Q: The target is a bacterial stress-response A/B barrel domain-containing protein.

Target sequence: MIKHVVVIKFKKDTGKNGIDKLEKKLGALPEQIAEIIKYEFGCDVLRSERSYDFTIVSVFDSLETLSKYIIHPKHQEVAGLIKEMSDSTIVVDFES

Starting minibinder: SSSDEDAELAFLEEMLPHYERLDDYHRRNPGKLSPEFRAGFNALLRRTRREVARKRAAKAARS

This is the structural model for those sequences.
């Protein structure tokens, strides 16, 4: 199984409405994309100086099914929103 | 704005090497991904390469 972990630091001017929109679109993806085995996301709660703002933790069968997720039109729509909202993103893909 | 364009370029410059590594994986594992999905991934990769090149050129022209 592949665990796909994305961590996001939002732009300074990102408001609650922008985050709510992102969460609504993310929450719809598991029913739209069959390759998603598990899908969790949310805002950081500790808010320390080294904290990022948001994470998405997802599970796929393989790098092939991860690639199908990446190219899916509904994921690409969400990726575009993240591109507009983020100062920084980092990714770890690990097998477990 | 110019700072928004730079932020978008930085995002794409982070994503492109990630897509290139998946492309390398798919080249080393032919036939695992169907032709339709392989073509879809290739299209995303080419679009991302073009967008990065375009934004880099625009940034260089502003300096």
């Amino acid at each position: 199984m592949i665990k796909h972990v994305v961590v996001i630091k939002f732009k300074k001017d990102t408001g609650k409405n922008g985050i709510d929109k992102l969460e609504k679109k993310l929450g719809a993806l598991p029913e739209q994309i069959a390759e998603i085995i598990k899908y969790e996301f949310g805002c950081d709660v500790l808010r320390s100086e080294r904290s990022y703002d948001f994470t998405i933790v997802s599970v796929f069968d393989s790098l092939e099914t991860l690639s199908k997720y990446i190219i899916h039109p509904k994921h690409q729509e969400v990726a575009g929103l993240i591109k507009e909202m983020s100062d920084s993103t980092i990714v770890v893909d690990f097998e477990s | 704005s110019s700072s928004d364009e730079d932020a978008e370029l930085a995002f794409l410059e982070e994503m492109l090497p990630h897509y290139e590594r998946l492309d390398d994986y798919h080249r080393r594992n032919p036939g695992k991904l169907s032709p339709e999905f392989r073509a879809g991934f290739n299209a995303l990769l080419r679009r991302t390469r073009r967008e990065v090149a375009r934004k880099r050129a625009a940034k260089a022209a502003r300096s």

A: Every structure and binding outcome here is a computed prediction, with no measurement behind it.

Q: The first design makes F11Y and R47L. The binder's Phe11 rests against the target's Ile82, Lys83 and Thr89, while Arg47 grazes target Gln76. What happens?

A: It is predicted to bind far worse, so the starting design remains the parent. No reliable pose emerges. Tyrosine's hydroxyl may be costly to bury, though either replacement could be responsible.

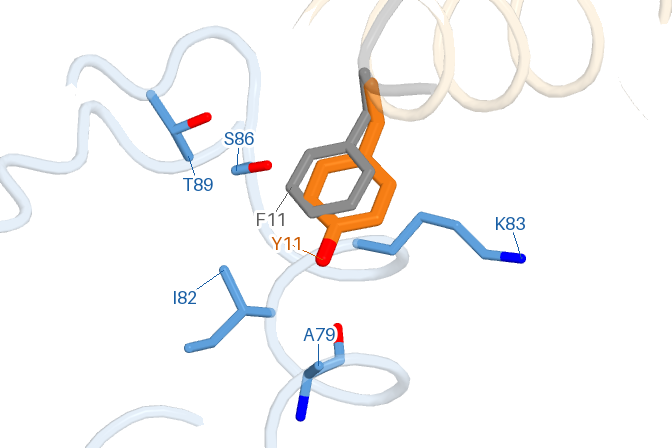
F11Y laid onto the parent's pose near target Ile82, Lys83 and Thr89, with the old side chain gray, the new orange and target residues blue. The close-ups each come from a single predicted structure, whose polar contacts are dashed; the text follows the consensus of the predictions, so the two can differ.

Q: What about F11L with Y25R? Tyr25 touches target Leu63 and hydrogen-bonds to target Glu64.

A: This pair is predicted to bind worse. The pose shifts, Leu11 only brushes the target's Gln76 and Gly80, and Arg25 keeps just Leu63. Leucine may be too small to anchor this end of the first helix.

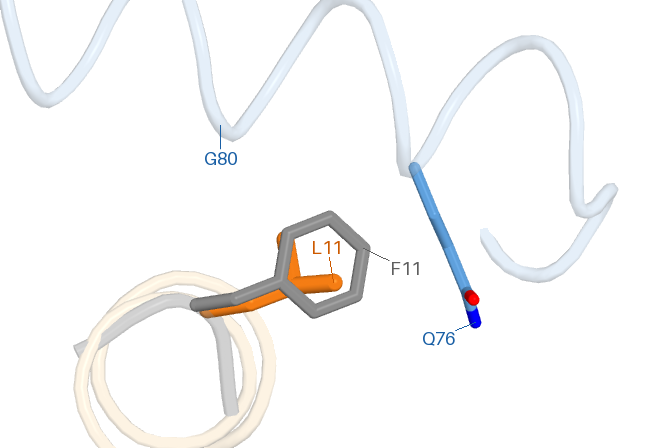
F11L near target Gln76 and Gly80, with the parent laid onto the new pose.

Q: And Y25H with E8A, where Glu8 lies against target Lys83?

A: Predicted to bind better, this design becomes the parent. Ala8 still meets Lys83, and His25 keeps the Leu63 contact and Glu64 hydrogen bond. Such similar contacts leave the gain unexplained.

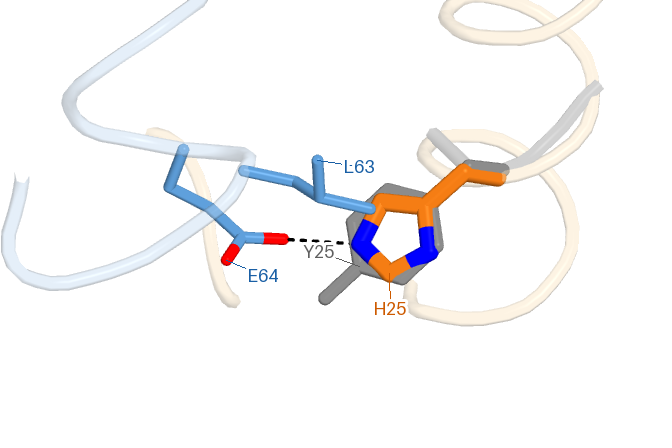
Y25H beside target Leu63 and Glu64.

Q: Next come E20Q and F41L. Glu20 has no lasting target contact, and Phe41, in the second helix, sits on target Ile71.

A: The design is predicted to bind worse. Gln20 stays free and Leu41 still meets Ile71, but the binder's Leu22 and Leu44 lose target Leu63 and Ile71, respectively. The larger ring may support the surrounding packing.

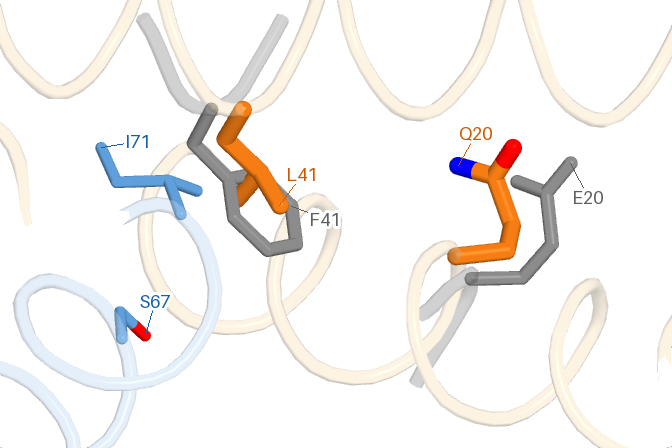
F41L and E20Q, with target Ser67 and Ile71.

Q: How does F41M fare alongside N29E? Asn29, in the binder's loop, skims target Glu64.

A: Together they are predicted to bind far worse. Met41 reaches Ile71, but Glu29 finds no steady partner, and the binder loses its His25 hydrogen bond and Lys32 contact with Glu64. The added negative charge may repel that glutamate.

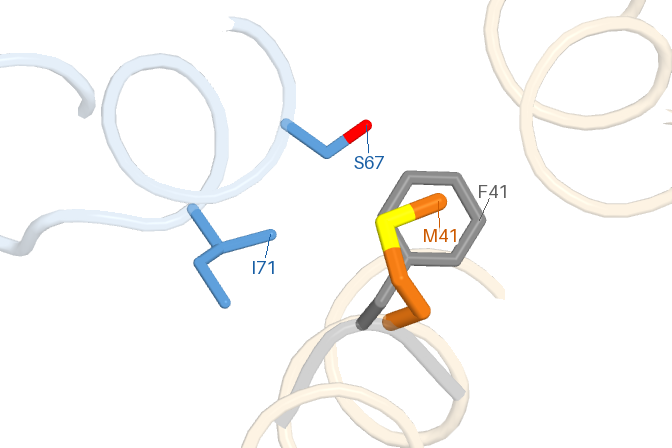
F41M beside target Ser67 and Ile71.

Q: What of L12D and P17G in the first helix? Leu12 leans on target Lys83, while Pro17 makes no steady contact.

A: The result is predicted to bind better, and both replacements carry forward. Asp12 forms a salt bridge with Lys83, although the binder's Lys55 now lies near that same positive charge. Charge pairing plausibly helps, as might removing a proline from a helix.

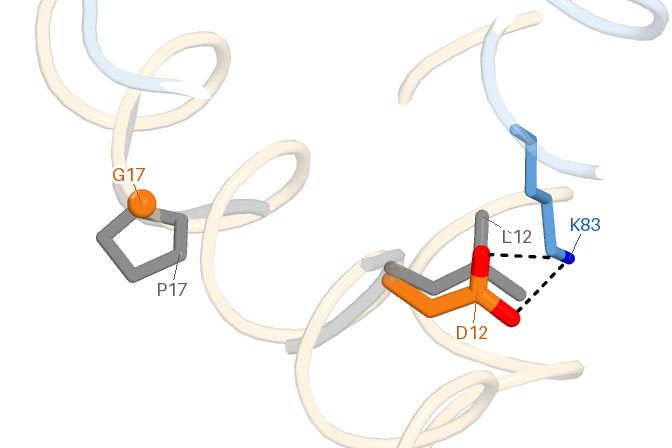
L12D and P17G, with target Lys83.

Q: Suppose H25Y joins F41L, changing the binder's partners for target Glu64 and Ile71?

A: That design is predicted to bind far worse. Tyr25 touches target Leu63 without bonding to Glu64, Leu41 keeps Ile71, and binder His18 loses its hydrogen bond to target Asp93. The drop exceeds that of the earlier F41L design, hinting that histidine suits position 25.

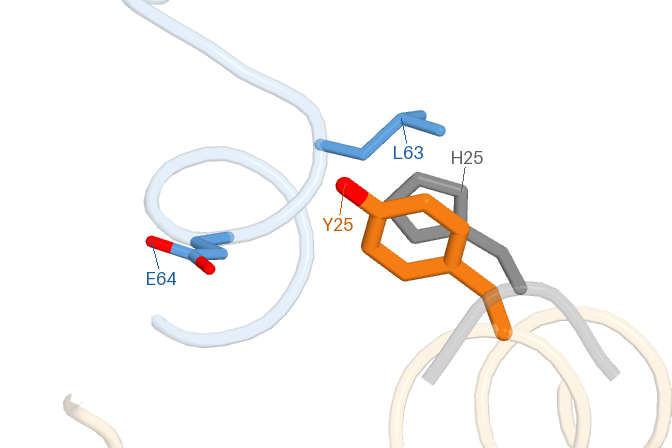
H25Y beside target Leu63 and Glu64.

Q: And Y19K with L33Y? Tyr19 covers target Ile70, and the loop's Leu33 lies across target Glu64 and Lys68.

A: These are predicted to bind much worse. Lys19 still touches Ile70 and Tyr33 bonds to Glu64's backbone, but His25 loses its hydrogen bond. A charge beside isoleucine or a bulky ring in the loop could be the cause.

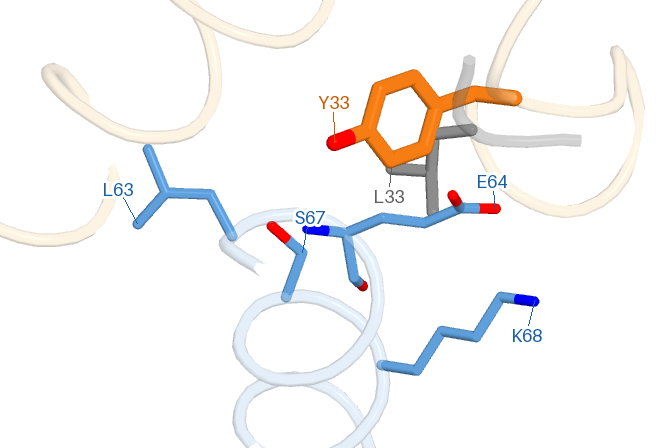
L33Y among target Leu63, Glu64, Ser67 and Lys68.

Q: What do F37D and K55L do? Phe37 contacts target Lys68 and Ile71, and Lys55 sits near target Lys83.

A: They give a new parent, predicted to bind better. Asp37 makes a salt bridge with Lys68, and Leu55 has no steady contact. Adding an attraction and removing a repulsion may both contribute.

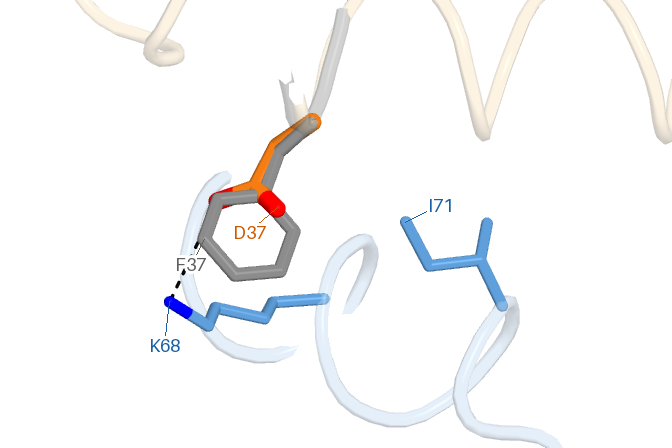
F37D beside target Lys68 and Ile71.

Q: In the binder's loop, Asn29 grazes target Glu64 and Lys32 rests on it. How about N29F and K32P?

A: This version is predicted to bind worse. Both new residues touch Glu64 much as before, so contacts offer no explanation. Proline might restrict the loop, or the lost positive charge might matter.

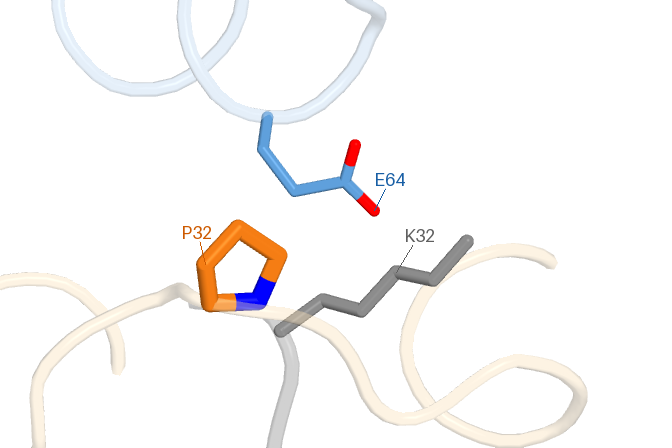
K32P beside target Glu64.

Q: Leu22 and His25 both meet target Leu63, and His25 bonds to Glu64. What follows from L22F and H25R?

A: The pair is predicted to bind worse. Phe22 spreads over the target's Leu63, Leu66 and Ile70, but Arg25 lacks the hydrogen bond. That loss may outweigh any extra packing.

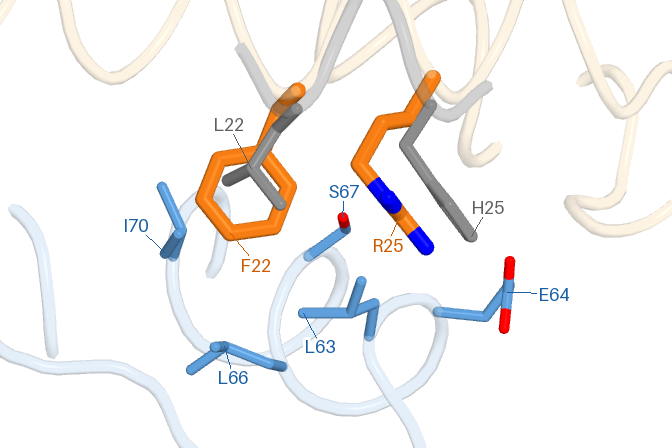
L22F and H25R with target Leu63, Glu64, Leu66 and Ile70.

Q: And E14Q with G40L? Glu14 and Gly40 only brush target Thr89 and Ile71, respectively.

A: Predicted binding is about the same, so the parent stays. Gln14 hydrogen-bonds to Thr89's backbone and Leu40 settles on Ile71, yet these additions bring no evident benefit.

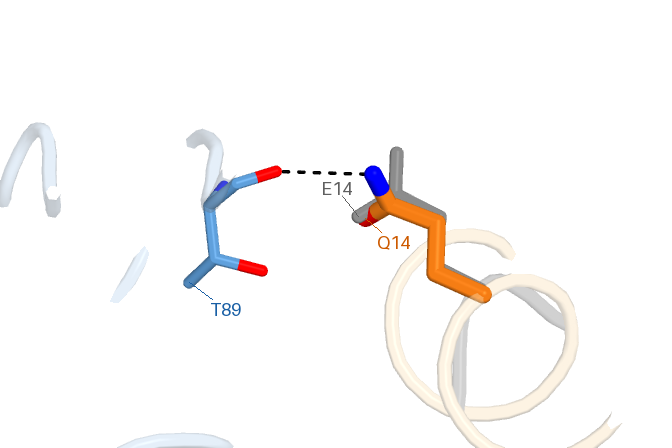
E14Q beside target Thr89.

Q: What about L22K and R47M? Leu22 contacts target Leu63, and Arg47 now has no steady partner.

A: With these, the design is predicted to bind far worse and has no dependable pose. The likelier cause is lysine's charge facing a nonpolar patch.

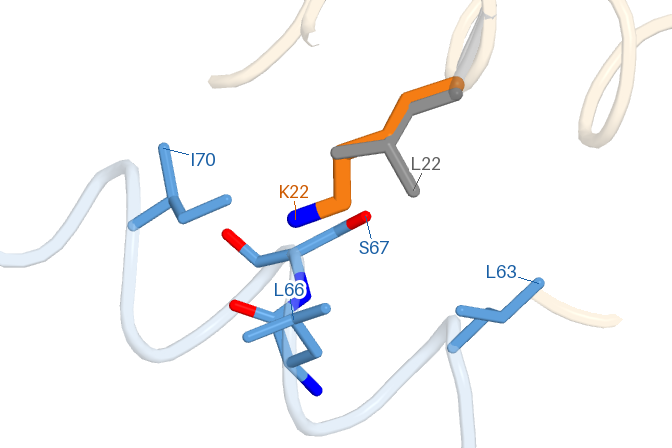
L22K laid onto the parent's pose near target Leu63, Leu66 and Ile70.

Q: Leu33 touches target Glu64, and Asp37 pairs with target Lys68. How do L33K and D37E fare?

A: They are predicted to bind far worse. Glu37 preserves the salt bridge, whereas Lys33 hardly reaches Glu64. This points toward lost leucine packing, although the longer acid could also contribute.

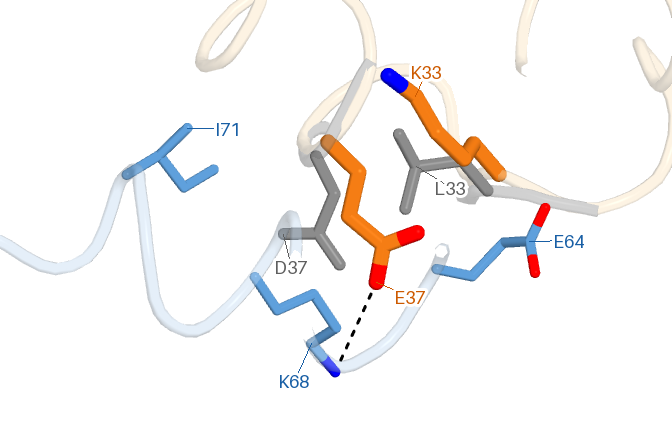
D37E and L33K with target Glu64, Lys68 and Ile71.

Q: And L22R with F41L, at the contacts with target Leu63 and Ile71?

A: This combination is predicted to bind far worse, with no trustworthy pose. It fits position 22 rejecting positive charge, though F41L is also suspect.

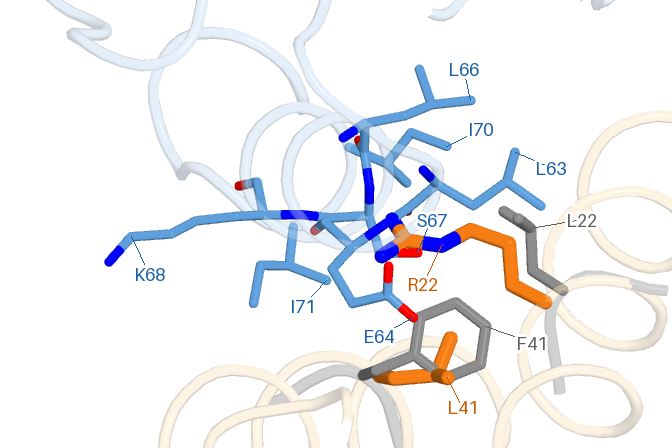
L22R and F41L laid onto the parent's pose near target Leu63, Ile70 and Ile71.

Q: Tyr19 meets target Ile70, next to Phe41 on Ile71. What happens with Y19Q and F41W?

A: Little changes in predicted binding, and neither is kept. Gln19 loses contact, while Trp41 spans the target's Ser67, Ile70 and Ile71. The larger ring may compensate for the missing tyrosine.

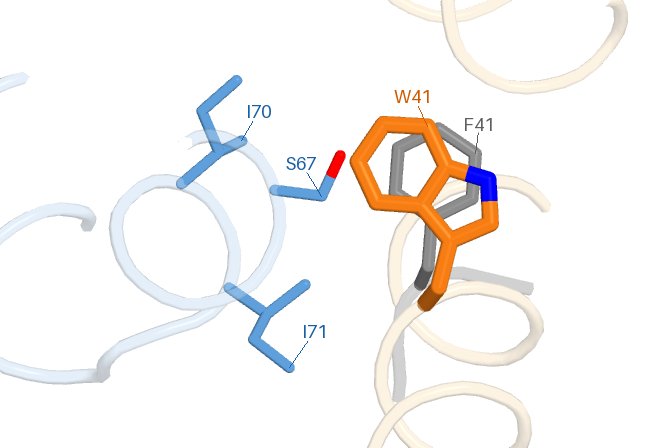
F41W beside target Ser67, Ile70 and Ile71.

Q: How about L22I and L44I? Leu22 lies on target Leu63, and Leu44 on target Ile71 and Gln76.

A: The design is predicted to bind about as well as the parent, which stays. Ile44 keeps both partners, while Ile22 merely skims target Leu66, Ser67 and Ile70. Staying nonpolar may matter more at position 22 than touching Leu63.

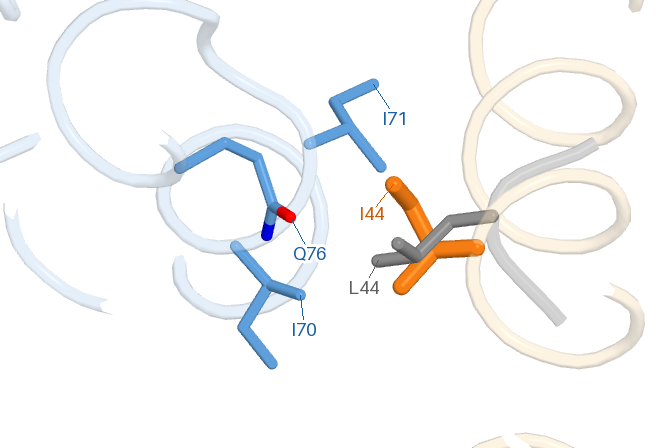
L44I among target Ile70, Ile71 and Gln76.

Q: What if L22F comes with H25A, again changing the residues facing target Leu63 and Glu64?

A: It is predicted to bind far worse. Phe22 again gains target Leu66 and Ile70, but Ala25 makes no hydrogen bond and scarcely reaches Leu63. Only position 25 differs from the L22F and H25R design, suggesting that side-chain reach matters there.

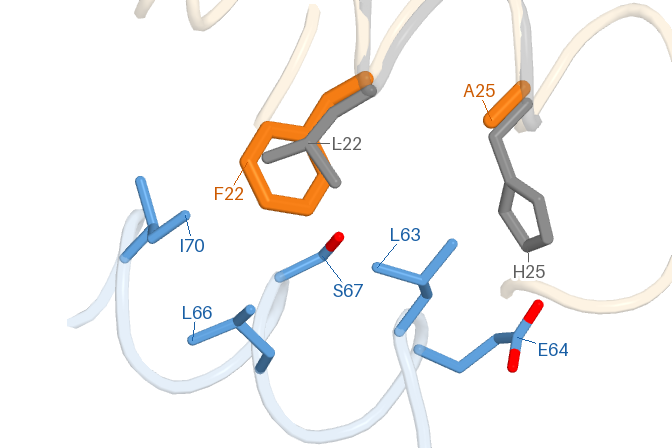
L22F and H25A with target Leu63, Glu64, Leu66 and Ile70.

Q: And D4E with L33M? Asp4 forms a salt bridge with target Lys11, and Leu33 rests on target Glu64.

A: Predicted binding is essentially unchanged, so neither carries forward. Glu4 loses the bridge, while Met33 keeps Glu64 and adds target Ser67. The bridge may be dispensable, or the effects may cancel.

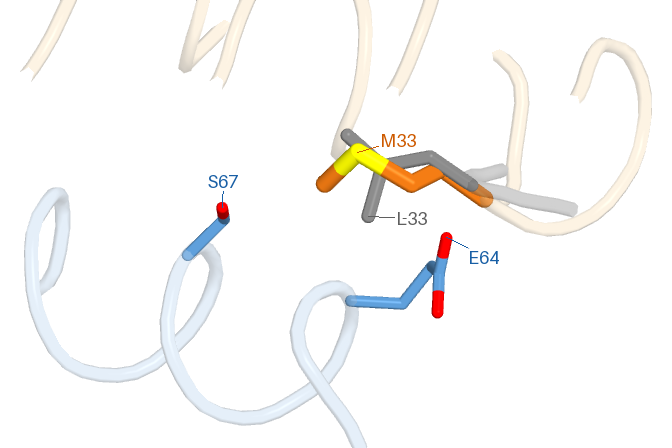
L33M beside target Glu64 and Ser67.

Q: Which design is best overall?

A: The one carrying E8A, L12D, P17G, Y25H, F37D and K55L, which has a confidently modelled interface and is predicted to bind far better than the start.

Final sequence: SSSDEDAALAFDEEMLGHYERLDDHHRRNPGKLSPEDRAGFNALLRRTRREVARLRAAKAARS

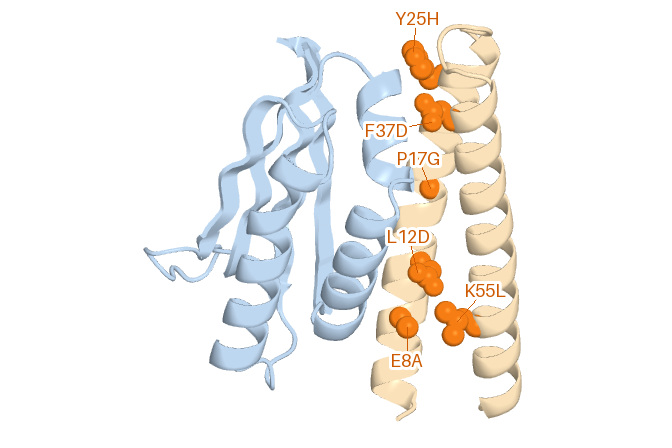
The final complex, with the target pale blue, the binder pale orange and side chains that differ from the start as orange spheres.

Q: What does this target want from a binder?

A: The predictions favor nonpolar packing flanked by acids that meet the target's lysines. In binder-to-target order, the packing pairs are Phe11 with Ile82 and its neighbors, Tyr19 with Ile70, Leu22 with Leu63, and Phe41 and Leu44 with Ile71. Asp12 pairs with Lys83 and Asp37 with Lys68, while His18, His25 and His26 hydrogen-bond to Asp93, Glu64 and Ser67, respectively.

On the binder, they favor phenylalanine at 11, histidine at 25, an aromatic ring at 41, leucine or isoleucine at 22 and 44, and leucine or methionine at 33. They disfavor positive charge at 22, smaller side chains at 41 and losing the hydrogen bond to target Glu64. Because replacements come in pairs, each preference remains an inference.